Interviewer: The target is a response regulator, with this sequence: MSEDAQDVVLIVEDDESIMFVLGEYLAGLGYRVLKAIDGEQAFEILATKPHLDLMVTDYRLPGGISGVQIAEPAIKLRPELKVIFISGYPQEILDCHSPITRNAPILAKPFDLDTLQEHIQRLLA

The starting design is a 64-residue minibinder: SSDRVILNLVKKLIRMREAGEISREQFDRFIADLQANQKRGRKGGFSREERRLIREARRRMRQQ

Predicted starting complex, target first:
């Protein structure tokens, strides 16, 4: 029984233009978008315990925080949460031995928005 | 489709620039990032209509 619930995506991205493009693109596809420009905002949002289906996060964030450091505790609270990483240097994520990096798609910057959409559809299907 | 979403986003960026909600520098950066992030698996960037809209908007900006 479906109630037409809108999928919710948290975007963690410090670059203003990439955040705008991602946010508007996903909203245009019908997602509800939550936005965090750094780890502090991401943790603040997660602490309010919103419904959340997907996190799309940059790997490198201001203050030396990685997207993995945000995603790991988020998944402990939400085991069904899906994660997509975006990175200018994707090899550094592959060298990280977190279980999350083994299972989450990694998109190299610059990434193709159509490819991002395909990953989201597969993960949230 | 994503083609329609991209066209609508171009139109929205133009409206935001013309309304003064974003600066010219922000507009150029947002357009450039949109172009860079949408065409790795497709033919060559913005569609003909999207390019026309952007070109016309930039012409209007030069006339101000």

Where do they meet?

Designer: Binder helix 1 lies along target Phe20, Glu24, Tyr25 and Gly28. Helix 2 runs from the target's polar Asp15, Glu16 and Ser17, past Val21, to Phe111 and Leu113. Every structure and binding effect here is predicted, and none is measured.

Interviewer: Would a binder carrying p.Phe30Leu and p.Lys39Thr bind better or worse than the start?

Designer: Worse, by prediction. Binder Phe30 rests against target Glu16, Ser17 and Phe20, while Lys39 only grazes target Asp112. The mutant has no reliable placement, and neither substitution can be blamed alone.

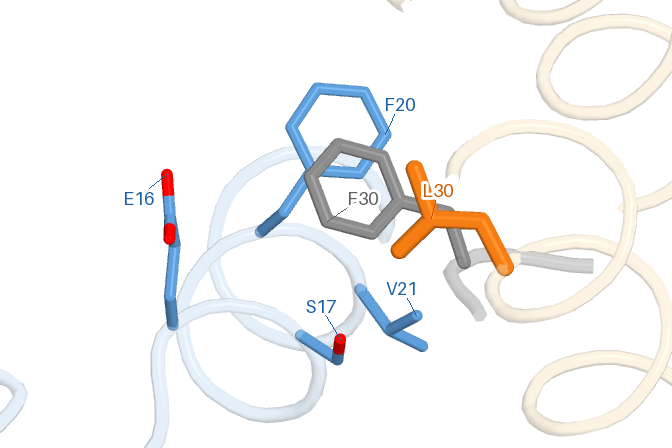
Binder p.Phe30Leu, with the old side chain gray, the new one orange, and target Glu16, Ser17, Phe20 and Val21 blue. These views use one predicted model apiece and draw its polar contacts as dashes; a bond that most other predictions lack is treated as absent in the text.

Interviewer: Would I regret ordering p.Lys12Asp with p.Asp33Ala?

Designer: Probably; predicted binding gets worse. Binder Lys12 forms a salt bridge with target Glu24, which aspartate could repel, and alanine cannot keep Asp33's hydrogen bond to target Ser17. Either might matter, but the new pose is uncertain.

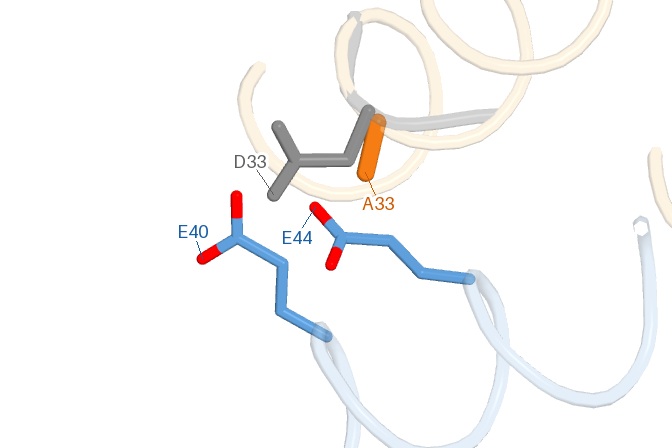
Binder p.Asp33Ala near target Glu40 and Glu44, with the old binder overlaid on the new pose.

Interviewer: If the starting design acquires p.Phe30Arg, which way does binding move?

Designer: Upward, the prediction says, and this becomes the current lead. Arg30 keeps contact with target Ser17 and Phe20 and gains a salt bridge to Glu16, which binder Arg29 loses. Its long stem and charged tip seem suited to an aromatic ring beside an acid.

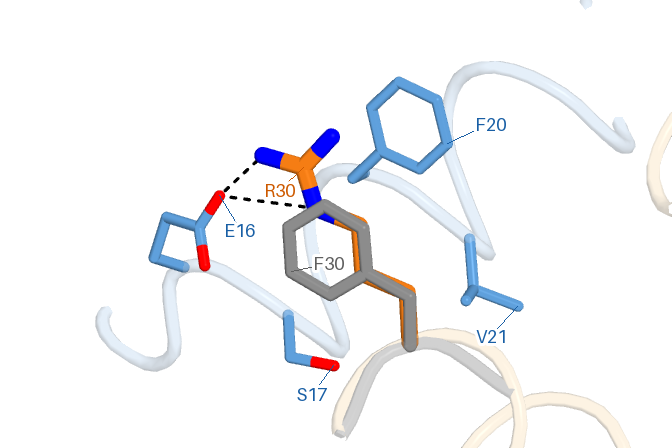
Binder p.Phe30Arg beside target Glu16, Ser17, Phe20 and Val21.

Interviewer: Does adding p.Ile6Lys raise binding?

Designer: It doesn't; it lowers computed binding sharply. Ile6, on binder helix 1, leans on target Tyr25, where a charge is plausibly unwelcome, though the mutant's position is unresolved.

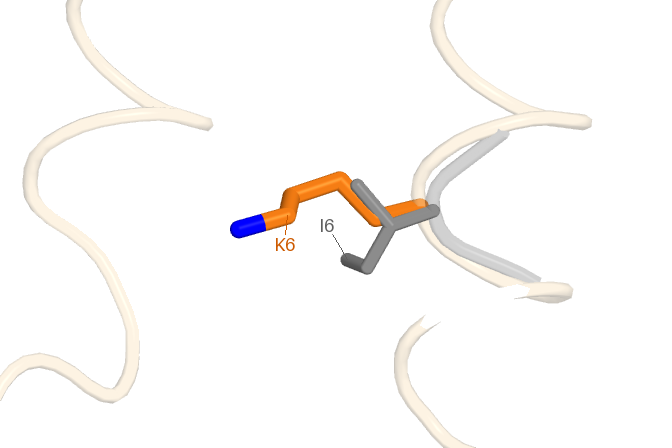
Binder p.Ile6Lys, with the old binder overlaid on the new pose and no target residue near enough to draw.

Interviewer: Does p.Ile6Met leave binding unchanged?

Designer: No, predicted binding falls steeply. Methionine still touches target Tyr25, so the contacts don't explain it. Isoleucine's compact, branched shape may matter beyond its hydrophobicity.

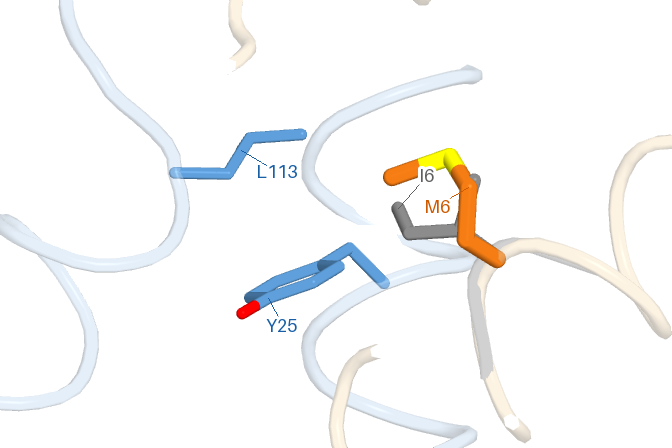
Binder p.Ile6Met beside target Tyr25 and Leu113.

Interviewer: Would p.Leu13Arg with p.Arg29Lys hurt the binder's grip?

Designer: Yes, it is expected to weaken greatly. Binder Leu13 covers target Phe20, and Arg29 has a backbone hydrogen bond with target Ser17. Putting charge against the ring may be costly, but the substitutions come together and yield no dependable pose.

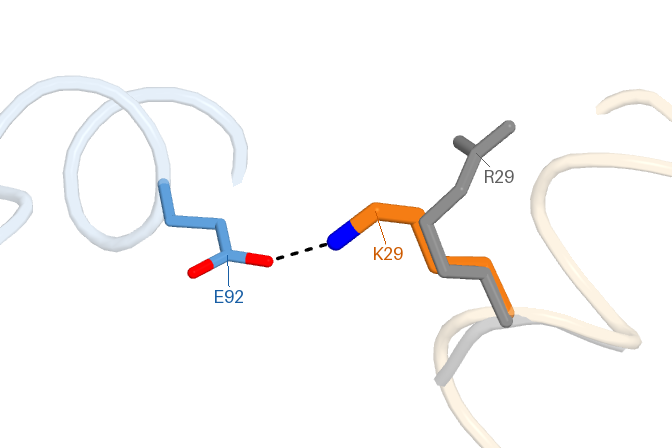
Binder p.Arg29Lys near target Glu92, with the old binder overlaid on the new pose.

Interviewer: Would p.Leu13Ile bind better or worse than the current lead?

Designer: Better, as modelled, so it carries forward. Both side chains meet target Phe20. Branching closer to the backbone may fit that ring more snugly, although the contacts show no difference.

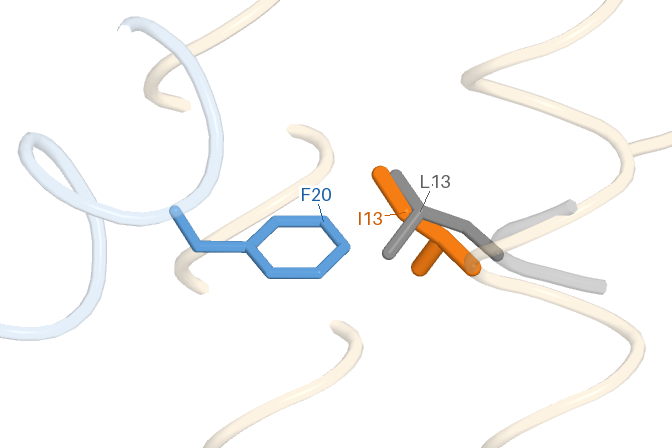
Binder p.Leu13Ile beside target Phe20.

Interviewer: Is p.Ala36Arg with p.Asn37Met an order I'd regret?

Designer: No, predicted binding improves greatly, and both join the current lead. Met37 gives up asparagine's hydrogen bond to the backbone of target Phe111, but retains packing on Phe111 and Leu113 and the backbone bond to Leu113. It also reaches target Val21 and Leu22. Elsewhere, binder Leu9 gains target Val21, and binder Lys12 gains target Phe20. Arg36 merely brushes target Phe111, so methionine filling a hydrophobic pocket seems the likelier cause, though no mutant separates them.

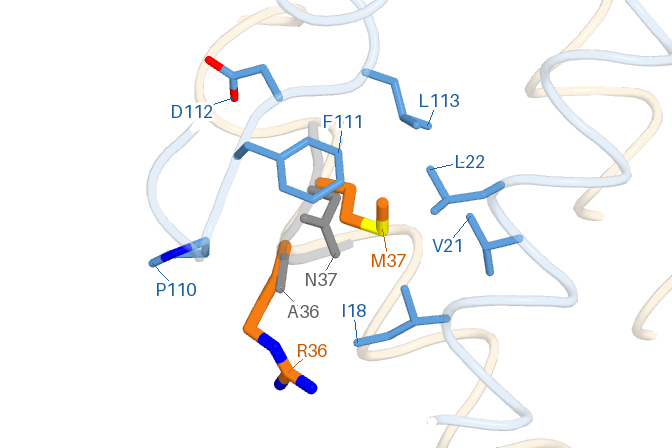
Binder p.Asn37Met and p.Ala36Arg among target residues including Val21, Leu22, Phe111 and Leu113.

Interviewer: Suppose the current lead acquires p.Ile13Phe and p.Arg30Lys. Where does binding go?

Designer: Far downward, in the prediction. Both positions still touch target Phe20, but Lys30 lacks arginine's contacts with target Glu16 and Ser17. Binder Leu9 also shifts from target Phe20 and Val21 to Tyr25. The missing salt bridge or crowding by Phe13 could each contribute.

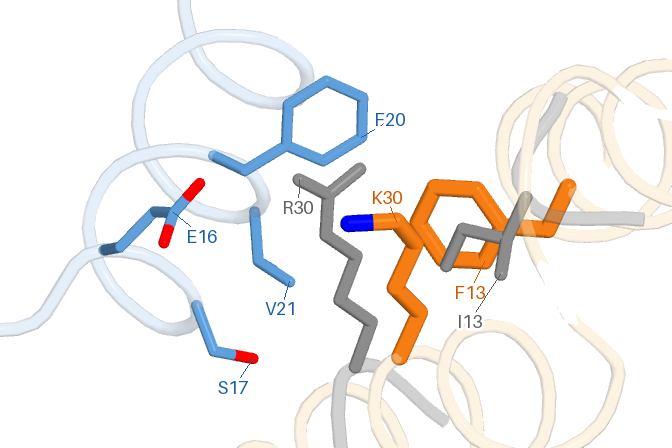
Binder p.Arg30Lys and p.Ile13Phe beside target Glu16, Ser17, Phe20 and Val21.

Interviewer: Tell me whether p.Leu34Phe raises binding.

Designer: It doesn't; modelled binding drops. The ring keeps leucine's contact with target Val21 and adds Leu113, but binder Ser2 loses its hydrogen bonds to target Tyr25 and Asp114, and binder Ile6 leaves Tyr25. Extra bulk on helix 2 may displace helix 1.

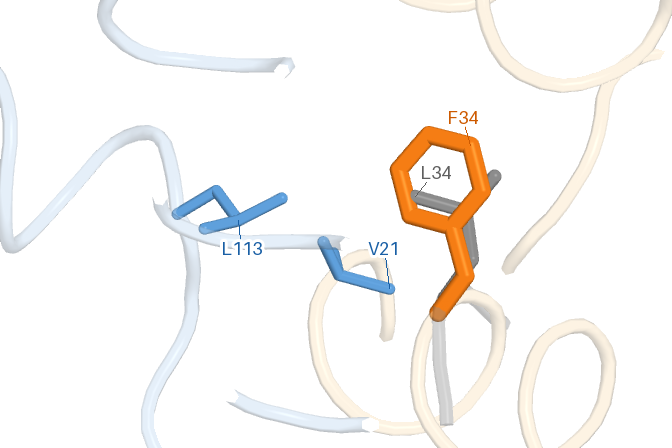
Binder p.Leu34Phe beside target Val21 and Leu113.

Interviewer: Is binding unchanged by p.Ile6Gln with p.Ile13Gln?

Designer: No, it is predicted to fall a long way. Gln6 keeps target Tyr25, adding Leu113 and a hydrogen bond to Asp114, and Gln13 keeps target Phe20. However, binder Leu9 and Leu34 lose target Val21, and binder Asp3 approaches the like-charged Asp114. Polar amides probably cover these aromatic rings poorly, though their separate effects are unknown.

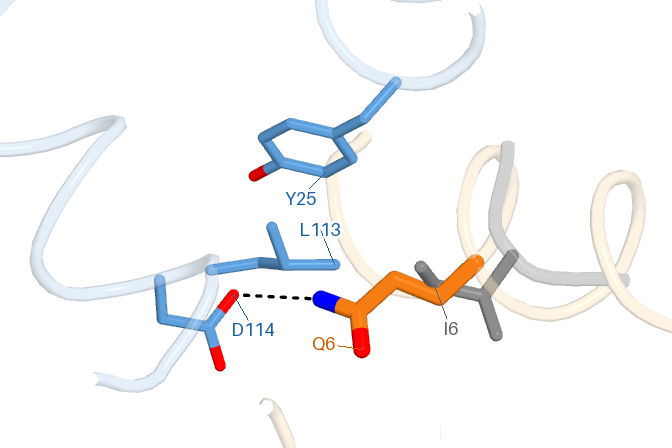
Binder p.Ile6Gln beside target Tyr25, Leu113 and Asp114.

Interviewer: Would p.Val5Lys loosen the grip?

Designer: Yes, the computed grip weakens. Binder Val5 sits against target Tyr25 and Gly28, whereas lysine touches target Gly28 and Leu29. Binder Ser2 also loses its hydrogen bond to Tyr25, suggesting that the cost lies in uncovering that tyrosine.

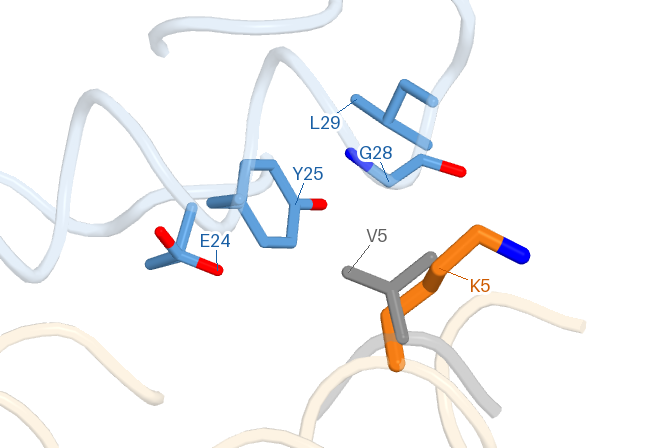
Binder p.Val5Lys beside target Glu24, Tyr25, Gly28 and Leu29.

Interviewer: Does the p.Leu9Tyr mutant bind better or worse than the current lead?

Designer: Far worse, by prediction. Binder Leu9 nestles among target Phe20, Val21 and Glu24. Tyrosine may be too large there, but there is no trustworthy pose to confirm it.

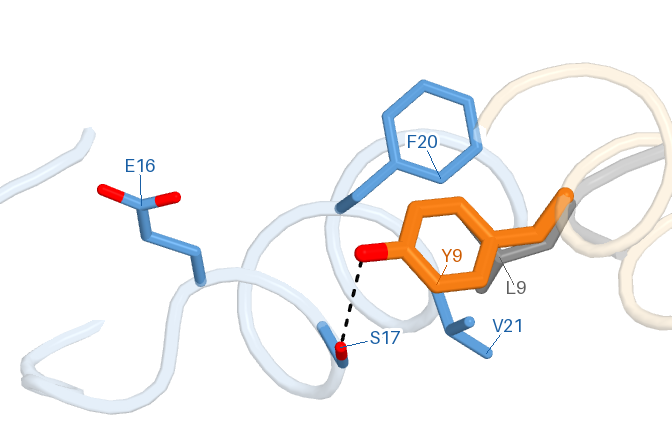
Binder p.Leu9Tyr near target Glu16, Ser17, Phe20 and Val21, with the old binder overlaid on the new pose.

Interviewer: Would I regret ordering p.Ile6Val?

Designer: Not really; expected binding is about the same, and the current lead keeps Ile6. Valine still meets target Tyr25, although binder Lys12 slips off target Phe20. Valine branches at the beta carbon like isoleucine and unlike methionine, which supports a preference for that shape.

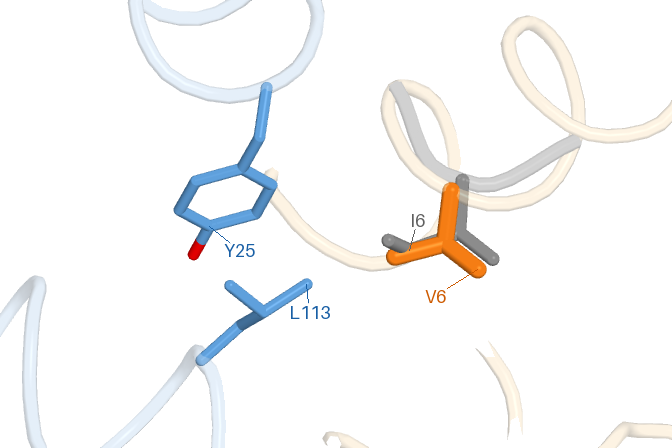
Binder p.Ile6Val beside target Tyr25 and Leu113.

Interviewer: With p.Ile6Tyr and p.Asp33Tyr, which direction would binding take?

Designer: Downward, as modelled. Tyr6 keeps target Tyr25 and adds Leu113 and a hydrogen bond to Asp114. Tyr33 bonds to target Asp15 instead of Ser17. Meanwhile, hydrogen bonds disappear between binder Ser2 and target Tyr25, and between binder Arg29 and target Ser17, perhaps outweighing the gains.

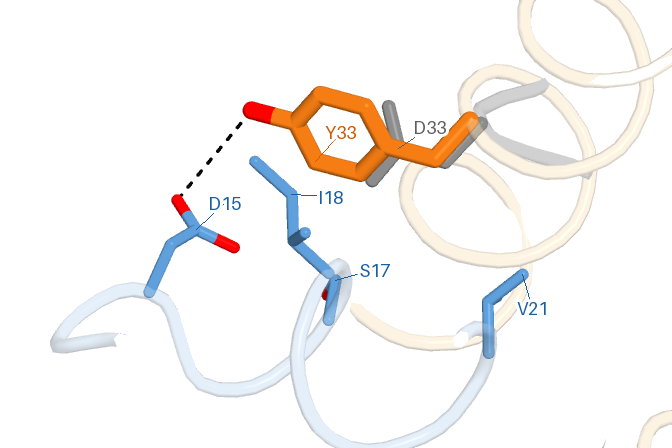
Binder p.Asp33Tyr beside target Asp15, Ser17, Ile18 and Val21.

Interviewer: Does p.Asp33Tyr alone raise binding?

Designer: It doesn't; it lowers predicted binding. Tyrosine removes a like charge near target Asp15 and rests on Ile18, but forfeits the hydrogen bond to Ser17. Binder Arg29 also loses its bond to that serine, and binder Met37 loses target Val21. The polar network seems worth more than relieving the repulsion.

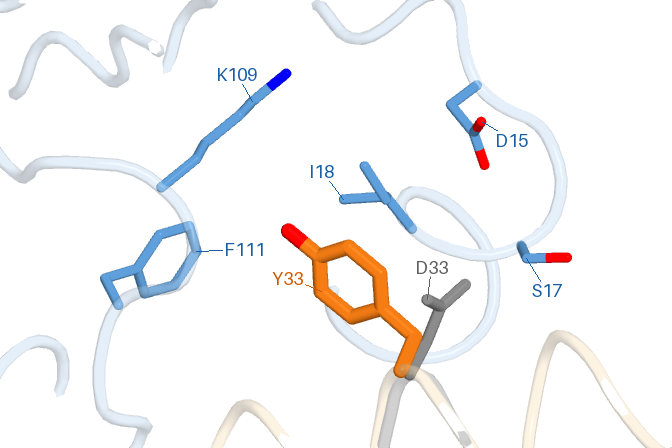
Binder p.Asp33Tyr beside target Asp15, Ser17, Ile18, Lys109 and Phe111.

Interviewer: Which design comes out best overall?

Designer: The one carrying p.Leu13Ile, p.Phe30Arg, p.Ala36Arg and p.Asn37Met. It is predicted to bind far better than the start, with a confidently modelled interface: SSDRVILNLVKKIIRMREAGEISREQFDRRIADLQRMQKRGRKGGFSREERRLIREARRRMRQQ

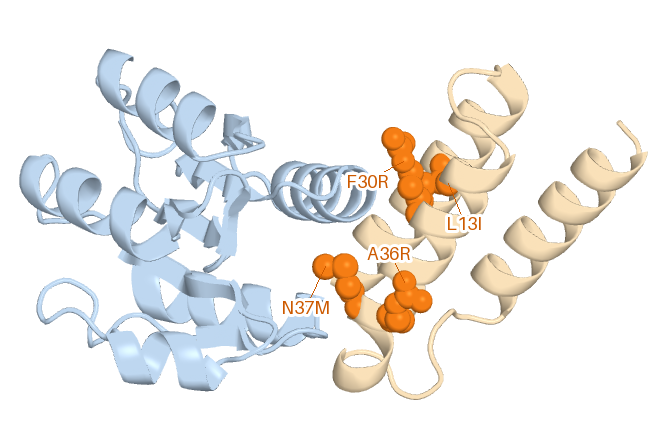
The final complex, with the target pale blue, the binder pale orange, and side chains that differ from the start as orange spheres.

Interviewer: What does this target want from a binder?

Designer: On binder helix 1, the predictions favor compact hydrophobic side chains: Val5 and isoleucine or valine at position 6 against target Tyr25, then Leu9 and Ile13 around target Phe20. Flanking them, binder Ser2 bonds to target Tyr25 and Asp114, and binder Lys12 pairs with target Glu24.

On helix 2, they favor Arg30 spanning target Glu16 and Phe20, Asp33 bonded to target Ser17, and Leu34 on target Val21. Binder Met37 reaches into the pocket by target Leu22, Phe111 and Leu113, though its benefit is seen only alongside Arg36.

They argue against lysine at binder positions 5 and 6, methionine at 6, and the aromatic replacements at 9, 33 and 34. A larger side chain can gain a contact locally while the interface loses others elsewhere.